Substitutions in a nanobody designed against ribosomal protein L7ae

The site on the 50S ribosomal protein L7ae from Bacillaceae posed a mixed chemical problem. Nonpolar side chains and a strand with available backbone groups lay between helices carrying both positive and negative charges, so a binder had to cover a greasy surface while accommodating polar neighbors. All structures were computed, and every effect reported here rests on a model's assessment of the predicted interface rather than on measurement.

Target sequence: MTQKQLNLLGLMQRAGRLTTGEELVVKSVQSGKAAAVVLAEDAGDAVKKKVTDKCRYYNVPVVQAGSREDLGAAVGKEMRVTLAILDEGFAKAFLKLSEGQESS

Starting nanobody: QVQLQESGGGLVQAGSSLRLACAATGSVSNIYSMGWYRQAPGKQRGMVAIIKVFGITNYADSVKGRFTISRDNAKNTVYLQMNSLKPEDTATYYCHADTRERGIINGRRSDYWGQGTQVTVSS

The predicted pose of the binder on its target:
Amino acid sequence: MTQKQLNLLGLMQRAGRLTTGEELVVKSVQSGKAAAVVLAEDAGDAVKKKVTDKCRYYNVPVVQAGSREDLGAAVGKEMRVTLAILDEGFAKAFLKLSEGQESS
Amino acid sequence: QVQLQESGGGLVQAGSSLRLACAATGSVSNIYSMGWYRQAPGKQRGMVAIIKVFGITNYADSVKGRFTISRDNAKNTVYLQMNSLKPEDTATYYCHADTRERGIINGRRSDYWGQGTQVTVSS
């Protein structure tokens, strides 16, 4: 995960525009509140499949970026497998920073 | 695996309008962007208009203000409304789709192309 991506996540957290926790992220996707989802590159295969399947169904973009530690730090936790971005402007900015990076 | 079917091309007089359509089938949930490219004889294939997730659009300078791209998500179909057509718009128009592995935006990219539809604008 780049420093620009980390800085942007920090802004989102301070603005109260992130949610975390697999269940809460999925609920935000289902309810239309999630504008994009960030998925840790080291998340387990089962969680990756579940989250990506839900996001595809509800047409919510997914970015794979960072470690579970990176995502945890962004929301004041030790480790998190996924975050939801709850604002379209922030989501577009994060997606733009992520388009030039290959996750795998 | 995405299949693209174009329609709406033809021969028209300068100043006229055409509407191209491109329907996508297959693994359509993996599509990141769809759009149109065109190629005239002796020229390289060039971007005309692209629509991405969130409805973000991008146009070639030569078509701005005359062409409009839109998407019907329910039909997985993109449209190119081409107004005020000029002879220099004459080309084969190709539908293009950019897919990402498992629908992940920065996942492995694959590109799919339609067979092309001819647009001819007579003076």
């Amino acid at each position: 995960m780049t420093q620009k991506q980390l800085n942007l996540l920090g802004l989102m957290q301070r603005a109260g525009r992130l949610t975390t926790g697999e269940e809460l992220v999925v609920k935000s996707v289902q309810s239309g509140k999630a504008a994009a989802v960030v998925l840790a590159e080291d998340a387990g295969d089962a969680v990756k499949k579940k989250v990506t399947d839900k996001c595809r169904y509800y047409n919510v973009p997914v970015v794979q970026a960072g470690s579970r530690e990176d995502l945890g730090a962004a929301v004041g936790k030790e480790m998190r497998v996924t975050l939801a971005i709850l604002d379209e402007g922030f989501a577009k900015a994060f997606l733009k920073l992520s388009e030039g990076q290959e996750s795998s | 695996q995405v299949q693209l079917q174009e329609s709406g091309g033809g021969l028209v007089q300068a100043g006229s309008s055409l509407r191209l359509a491109c329907a996508a089938t297959g693994s359509v949930s993996n599509i990141y962007s769809m759009g149109w490219y065109r190629q005239a004889p002796g020229k390289q294939r060039g971007m005309v208009a692209i629509i991405k997730v969130f409805g973000i659009t991008n146009y070639a300078d030569s078509v701005k203000g005359r062409f409009t791209i839109s998407r019907d998500n329910a039909k997985n179909t993109v449209y190119l409304q081409m107004n005020s057509l000029k002879p220099e718009d004459t080309a084969t128009y190709y539908c293009h789709a950019d897919t990402r592995e498992r629908g992940i935006i920065n996942g492995r990219r694959s590109d799919y192309w339609g067979q092309g539809t001819q647009v001819t604008v007579s003076s």

Residues were numbered sequentially along each chain, not by an antibody scheme. In the starting model, the binder's CDR2 loop covered target Ala35, Pro61 and the helix face from Glu88 to Leu95. CDR3 ran along the target strand from Val62 to Gln64, while binder Tyr32 and Lys52 both engaged target Glu99. Each step was made on, and compared with, the best design up to that point, called the parent sequence.

Step 1. Binder Ile105 to Phe changed a CDR3 residue that packed against target Pro61 and Leu95 and formed a backbone hydrogen bond with target Val62. The variant was predicted to bind worse and was not kept. It could not be placed on the target with confidence, so its contacts were unknown. An aromatic ring may have been too bulky for a position held so close to the strand.

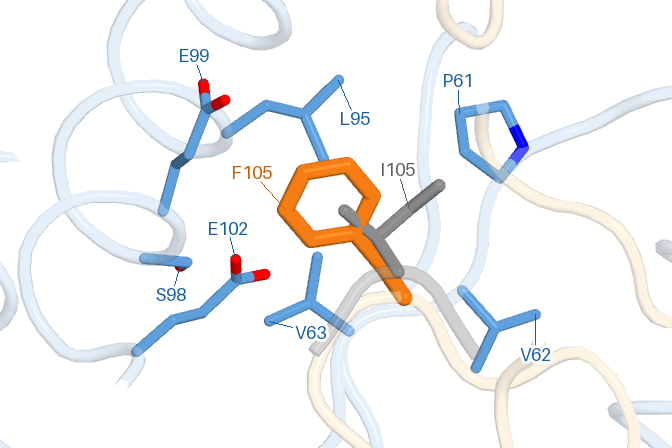
Ile105 to Phe near target Pro61, Val62 and Leu95, with the old side chain in gray, the new one in orange and target residues in blue. Here and below, any dashes link polar atoms that lie close in one sampled model; a bond that most other predictions lack is treated as absent in the text.

Step 2. Binder Arg102 to Asp reversed the charge of a CDR3 residue that only grazed Lys48, Thr52 and Arg56 on a target helix. The calculation favored the substitution, and it entered the parent sequence. Asp102 formed a salt bridge with target Lys48. The likely reason was that this basic stretch of helix now faced a complementary charge instead of a repelling one.

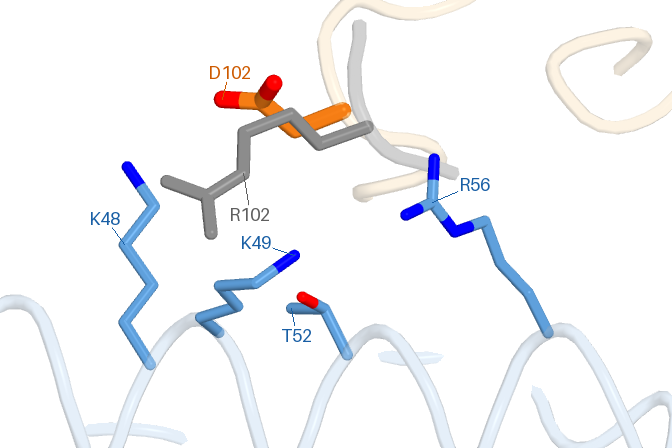
Arg102 to Asp beside target Lys48, Lys49, Thr52 and Arg56.

Step 3. Binder Phe54 to Val shortened a CDR2 side chain that, in the parent's model, rested on target Pro61 and Leu95. Predicted binding was worse, and Phe54 stayed. Valine reached the same two residues, and binder Ile105 gained contact with target Val62, so no lost partner explained the result. The smaller side chain presumably covered less of the nonpolar patch.

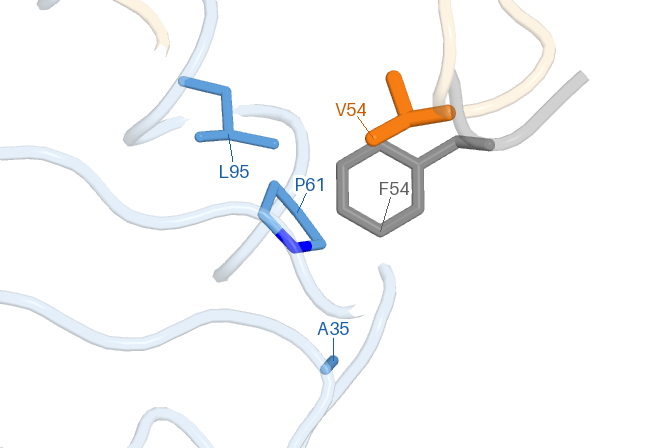
Phe54 to Val with target Ala35, Pro61 and Leu95.

Step 4. Binder Val53 to Pro altered the neighboring CDR2 position, which had no consistent target contact in the parent. This variant was predicted to bind better and became the parent sequence. Pro53 only brushed target Pro61 and Leu95, but binder Phe54 added packing on target Ala91 and binder Asn30 gained a hydrogen bond to target Arg56. Because proline restricts the backbone, it may have helped by holding the loop in a suitable shape.

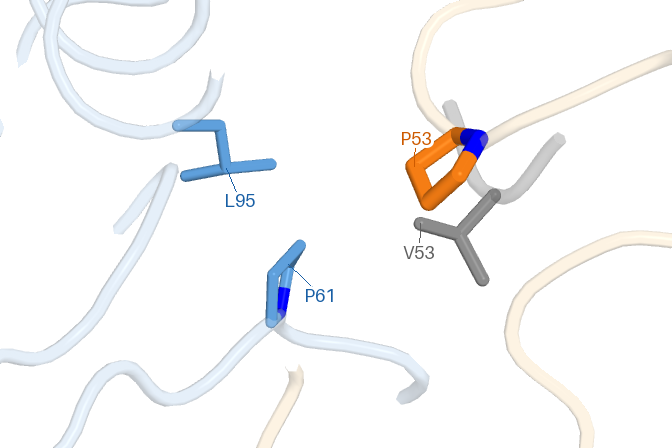
Val53 to Pro near target Pro61 and Leu95.

Step 5. Binder Arg109 to Tyr replaced a CDR3 residue that made only glancing contact with Glu102 in the target's terminal loop. The calculation strongly disfavored it, and the parent was retained. Tyr109 found no stable partner on the target. The contacts did not account for so large an effect, although a change in loop conformation or the loss of positive charge near the glutamate was possible.

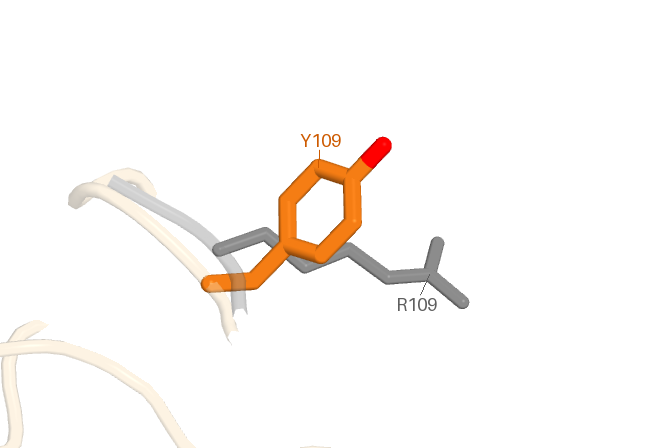
Arg109 to Tyr, with no target residue close enough to be drawn.

Step 6. Three binder substitutions were combined: Ser29 to Asp and Asn30 to Thr in CDR1, and Asn106 to Thr in CDR3. Ser29 had packed against target Arg56, Asn30 had hydrogen bonded to it, and Asn106 had bonded to the backbone of target Gln64. The variant was predicted to bind far better, and all three were carried forward. Asp29 formed a salt bridge with Arg56, which Thr30 now hardly touched. Thr106 kept the Gln64 bond, packed on target Ser98 and Gln101, and paired its backbone with that of target Ser103. Elsewhere, binder Pro53 settled on target Leu95 and binder Arg100 bonded to the backbone of target Glu99, while binder Ile104 and Ile105 lost contact with target Val63 and Leu95, respectively. The charge pair and the closer fit at the terminal loop were both plausible contributors, but this step could not separate them.

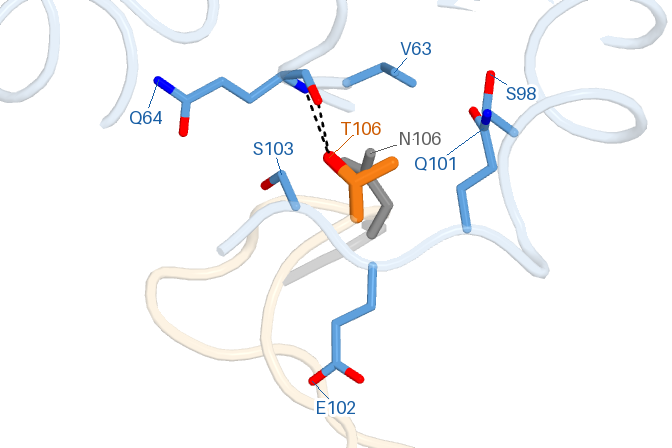
Asn106 to Thr among target Gln64, Ser98, Gln101 and Ser103.

Step 7. Binder Tyr32 to Phe, Phe54 to Pro and Arg108 to Glu were introduced together, one in each CDR. Tyr32 had packed on and hydrogen bonded to target Glu99, and Arg108 had lightly touched target Glu102. Phe54 had covered target Ala35, Pro61, Glu88, Ala91, Lys92 and Leu95. The combination was heavily disfavored by the calculation and was dropped. No reliable pose emerged. Removing the tyrosine hydroxyl, losing the aromatic cover and placing an acid near Glu102 could each have contributed.

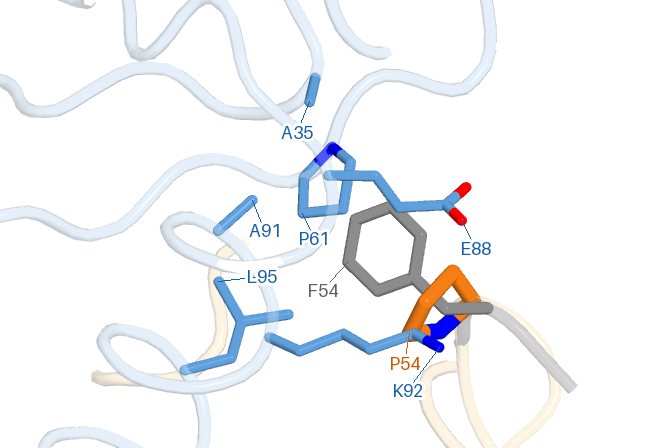
Phe54 to Pro, laid onto the earlier design's pose, with target Ala35, Pro61, Glu88, Ala91, Lys92 and Leu95.

Step 8. Binder Asp29 to Ser and Tyr32 to His in CDR1 were combined with Ile104 to Pro in CDR3. The old residues had supplied, respectively, the salt bridge to target Arg56, the hydrogen bond to target Glu99 and packing on target Val62 and Gln64. Predicted binding was much worse, leaving the parent unchanged. The model could not settle on a binding position. Three separate contacts had been altered at once, and proline might also have distorted the segment running along the strand, so no single substitution could be blamed.

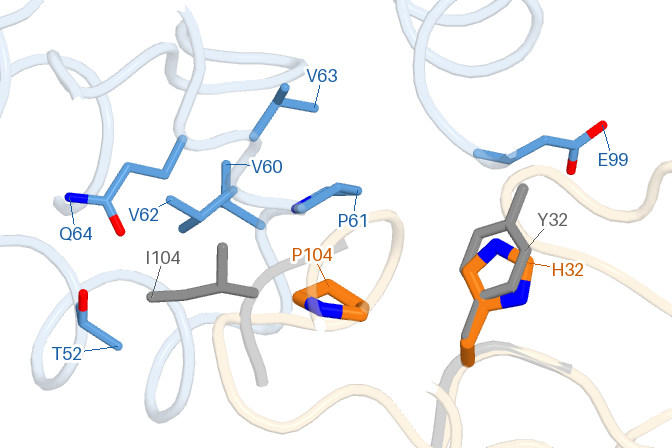
Ile104 to Pro and Tyr32 to His, laid onto the earlier design's pose, with target Thr52, Val60 through Gln64, and Glu99.

Step 9. Binder Asp102 to Tyr, Gly107 to Ser and Arg109 to Ser all fell in CDR3. Asp102 had formed the salt bridge with target Lys48, Gly107 had skimmed target Glu102, and Arg109 had no persistent contact. The variant was predicted to bind far worse and was discarded. Tyr102 merely packed on Lys48, Ser107 had no regular partner, and Ser109 hydrogen bonded to Glu102. Binder Lys52 gained packing on target Glu99, but binder Arg100 and Ile105 lost their contacts with it, and binder Thr106 lost its backbone bond to target Ser103. The new hydrogen bond apparently did not offset the missing charge pair and looser CDR3, though the individual effects were unresolved.

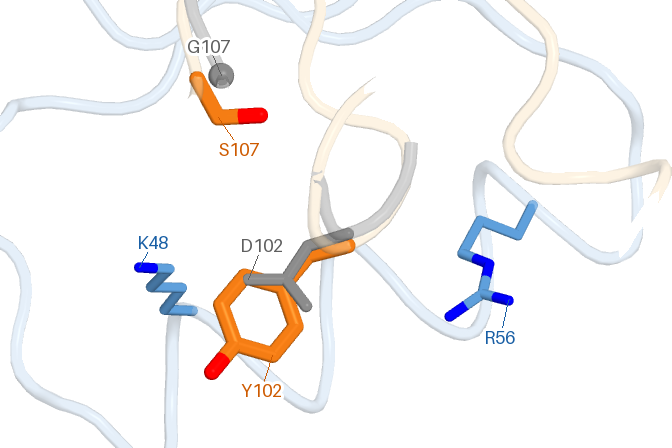
Asp102 to Tyr and Gly107 to Ser, with target Lys48 and Arg56.

Step 10. Binder Arg108 to Pro changed a CDR3 residue at the fringe of the interface, in faint contact with target Glu102. The calculation disfavored the substitution, and Arg108 remained. Pro108 made no lasting contact, and the surrounding interface shifted. Binder Lys52, Ile56 and Ile105 gained packing on target Glu99, Lys96 and Leu95, respectively. Binder Arg100 and Ile105 lost their contacts with Glu99, and binder Ile104 left target Val62. The backbone restriction may have pulled CDR3 out of its preferred arrangement.

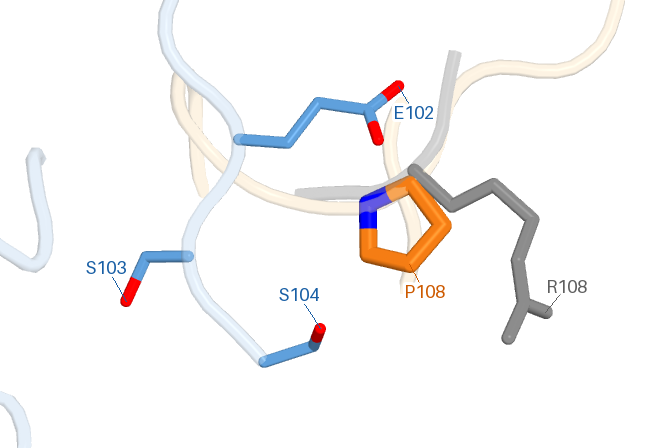
Arg108 to Pro near target Glu102, Ser103 and Ser104.

Step 11. Binder Asp102 to Leu put a nonpolar side chain in place of the CDR3 acid paired with target Lys48. The result was predicted to bind far worse and was not adopted. Leu102 made only marginal contact with target Lys48, Thr52 and Arg56, and binder Arg100 lost its bond to the backbone of target Glu99. Together with steps 2 and 9, this suggested that the position needed a negative charge, and that simply lacking a positive one was not enough.

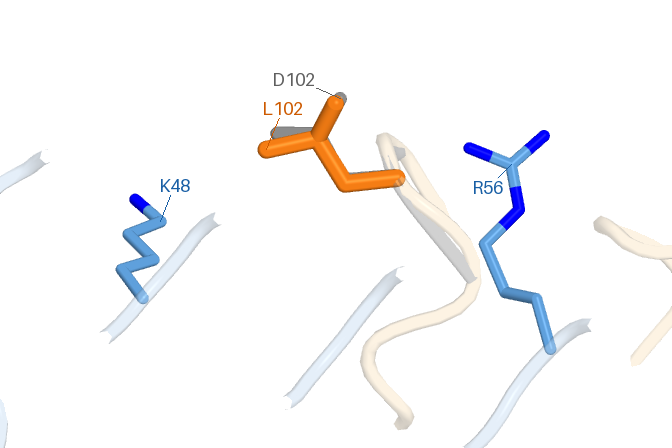
Asp102 to Leu facing target Lys48 and Arg56.

Step 12. Binder Thr106 to Asn restored the starting residue at this CDR3 position. Threonine had bonded to the backbones of target Gln64 and Ser103 and packed on target Ser98 and Gln101. The reversion was strongly disfavored by the calculation, so Thr106 was kept. Asn106 retained both bonds and added one to the Gln101 backbone, but no longer packed on Ser98. Binder Phe54 lost target Ala35, while binder Ile104 and Ile105 regained target Val63 and Leu95. Threonine therefore mattered in its own right among the step 6 substitutions, perhaps because its branched, partly nonpolar shape fitted in a way that an extra hydrogen bond could not replace.

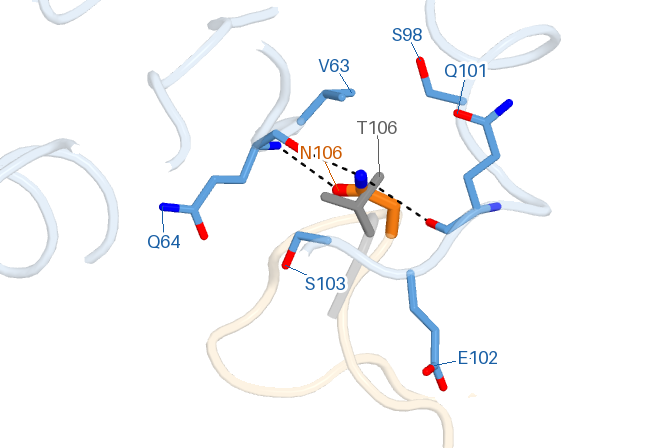
Thr106 to Asn among target Gln64, Ser98, Gln101 and Ser103.

Step 13. Binder Asp29 to Arg reversed the charge of the CDR1 residue that formed a salt bridge with target Arg56. Predicted binding fell sharply, and the parent stood. Arg29 packed on Arg56 and bonded to the backbones of target Arg56 and Tyr57, and the backbone of binder Asp102 also bonded to Arg56. However, binder Arg100 and Ile105 lost target Glu99, and binder Thr106 lost target Ser98. Replacing an attractive charge pair with two like charges probably outweighed the new bonds.

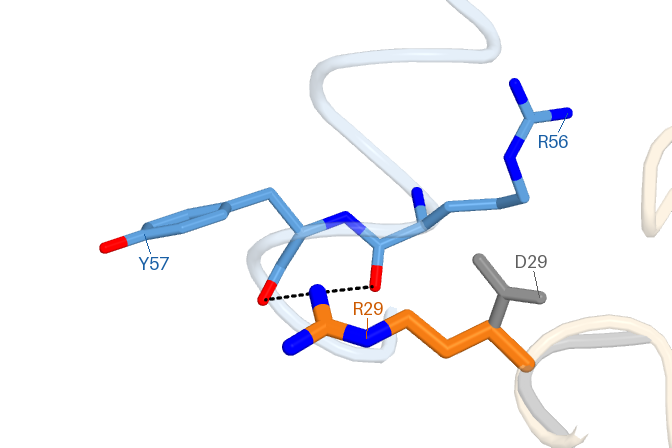
Asp29 to Arg beside target Arg56 and Tyr57.

Step 14. Binder Gly103 to Lys added a long, charged side chain at a CDR3 position that just reached target Val62. The calculation disfavored it by a wide margin, and Gly103 was retained. The variant had no dependable pose from which to read contacts. The loop may have needed glycine's flexibility or small size, or lysine may have been repelled by nearby target Arg56.

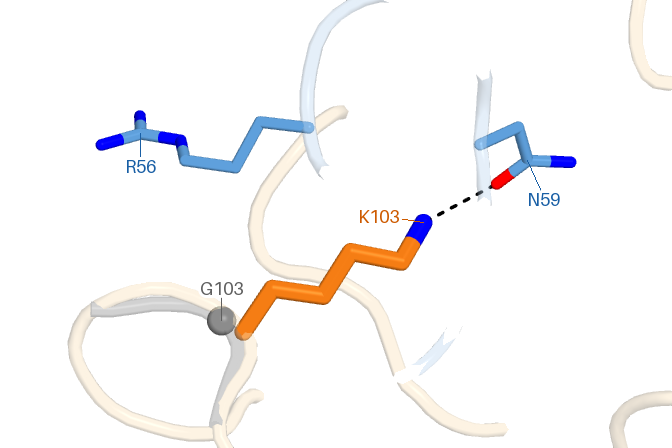
Gly103 to Lys near target Arg56 and Asn59.

Step 15. Binder Ile104 to Gln made polar a CDR3 side chain that packed on target Val62 and Gln64. This variant was predicted to bind much worse and was set aside. Gln104 hydrogen bonded to target Thr52 and Gln64 and still packed on Gln64, but no longer on Val62. Binder Ile105 gained target Ser98 while losing its packing on Val62, and binder Phe54 lost target Ala35. Hydrogen bonds, which must compete with water, were probably a poor exchange for nonpolar contact with the strand.

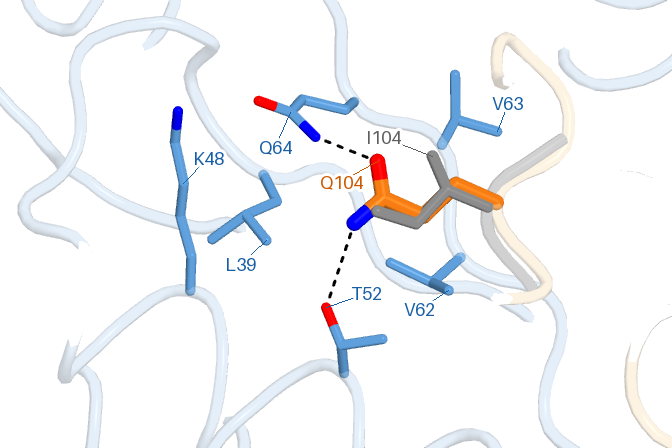
Ile104 to Gln with target Thr52, Val62, Val63 and Gln64.

Step 16. Binder Ile105 to Val removed one carbon from a CDR3 residue that packed on target Pro61, Val62, Val63 and Glu99 and formed a backbone bond with Val62. The calculation favored the substitution, and it joined the parent sequence. Val105 gave up Pro61 but kept the other contacts. The contacts alone did not explain the gain, but the opposite result with phenylalanine in step 1 was consistent with a tight space that suited a compact side chain.

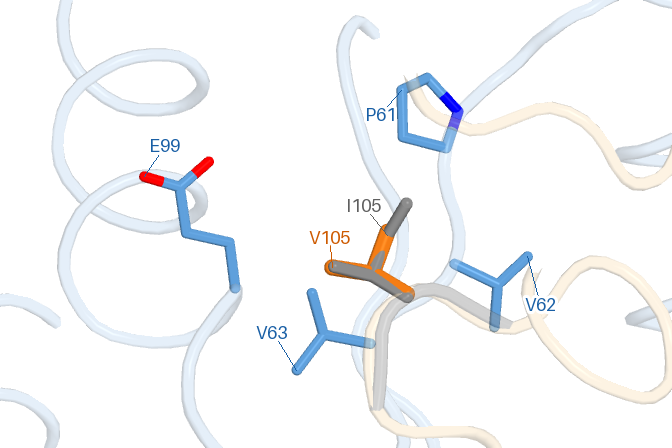
Ile105 to Val with target Pro61, Val62, Val63 and Glu99.

The step 16 variant was the best design overall. It carried Asp29, Thr30, Pro53, Asp102, Val105 and Thr106, had a confidently modelled interface, and was predicted to bind far better than the starting nanobody.

Final nanobody: QVQLQESGGGLVQAGSSLRLACAATGSVDTIYSMGWYRQAPGKQRGMVAIIKPFGITNYADSVKGRFTISRDNAKNTVYLQMNSLKPEDTATYYCHADTREDGIVTGRRSDYWGQGTQVTVSS

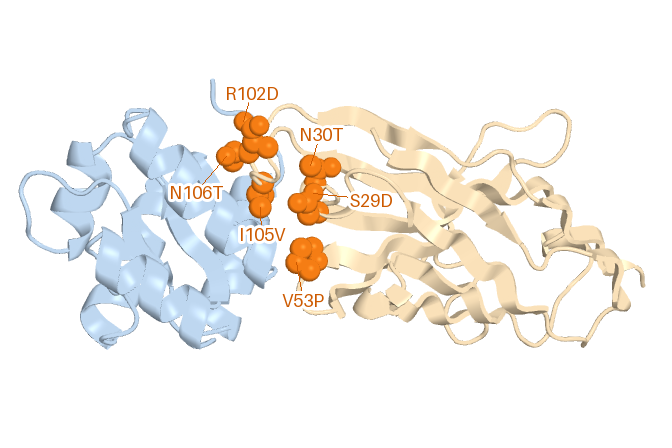
The final complex, with the target in pale blue, the binder in pale orange and side chains that differ from the start as orange spheres.

On the target's nonpolar surface, the predictions favored a large aromatic residue at binder position 54 over the patch around Pro61 and Leu95, with proline beside it at 53. Along the target strand they favored a nonpolar residue at 104, compact valine at 105 and threonine at 106, the last two hydrogen bonding to the target backbone. Facing the basic helix, they favored acids at binder positions 29 and 102, opposite target Arg56 and Lys48, although the Lys48 salt bridge was not among the final model's steady contacts. Binder Tyr32, Lys52 and Arg100 engaged target Glu99 in that model, but none was tested alone.

The predictions disfavored positive charge at binder positions 29, 102 and 103, leucine at 102, valine at 54, glutamine at 104 and an aromatic ring at 105. Replacing binder Gly103, Arg108 or Arg109 was also disfavored in the variants tried, despite their slight contact with the target. Across the series, the calculation preferred matched charges and well-fitted packing to additional hydrogen bonds gained at their expense.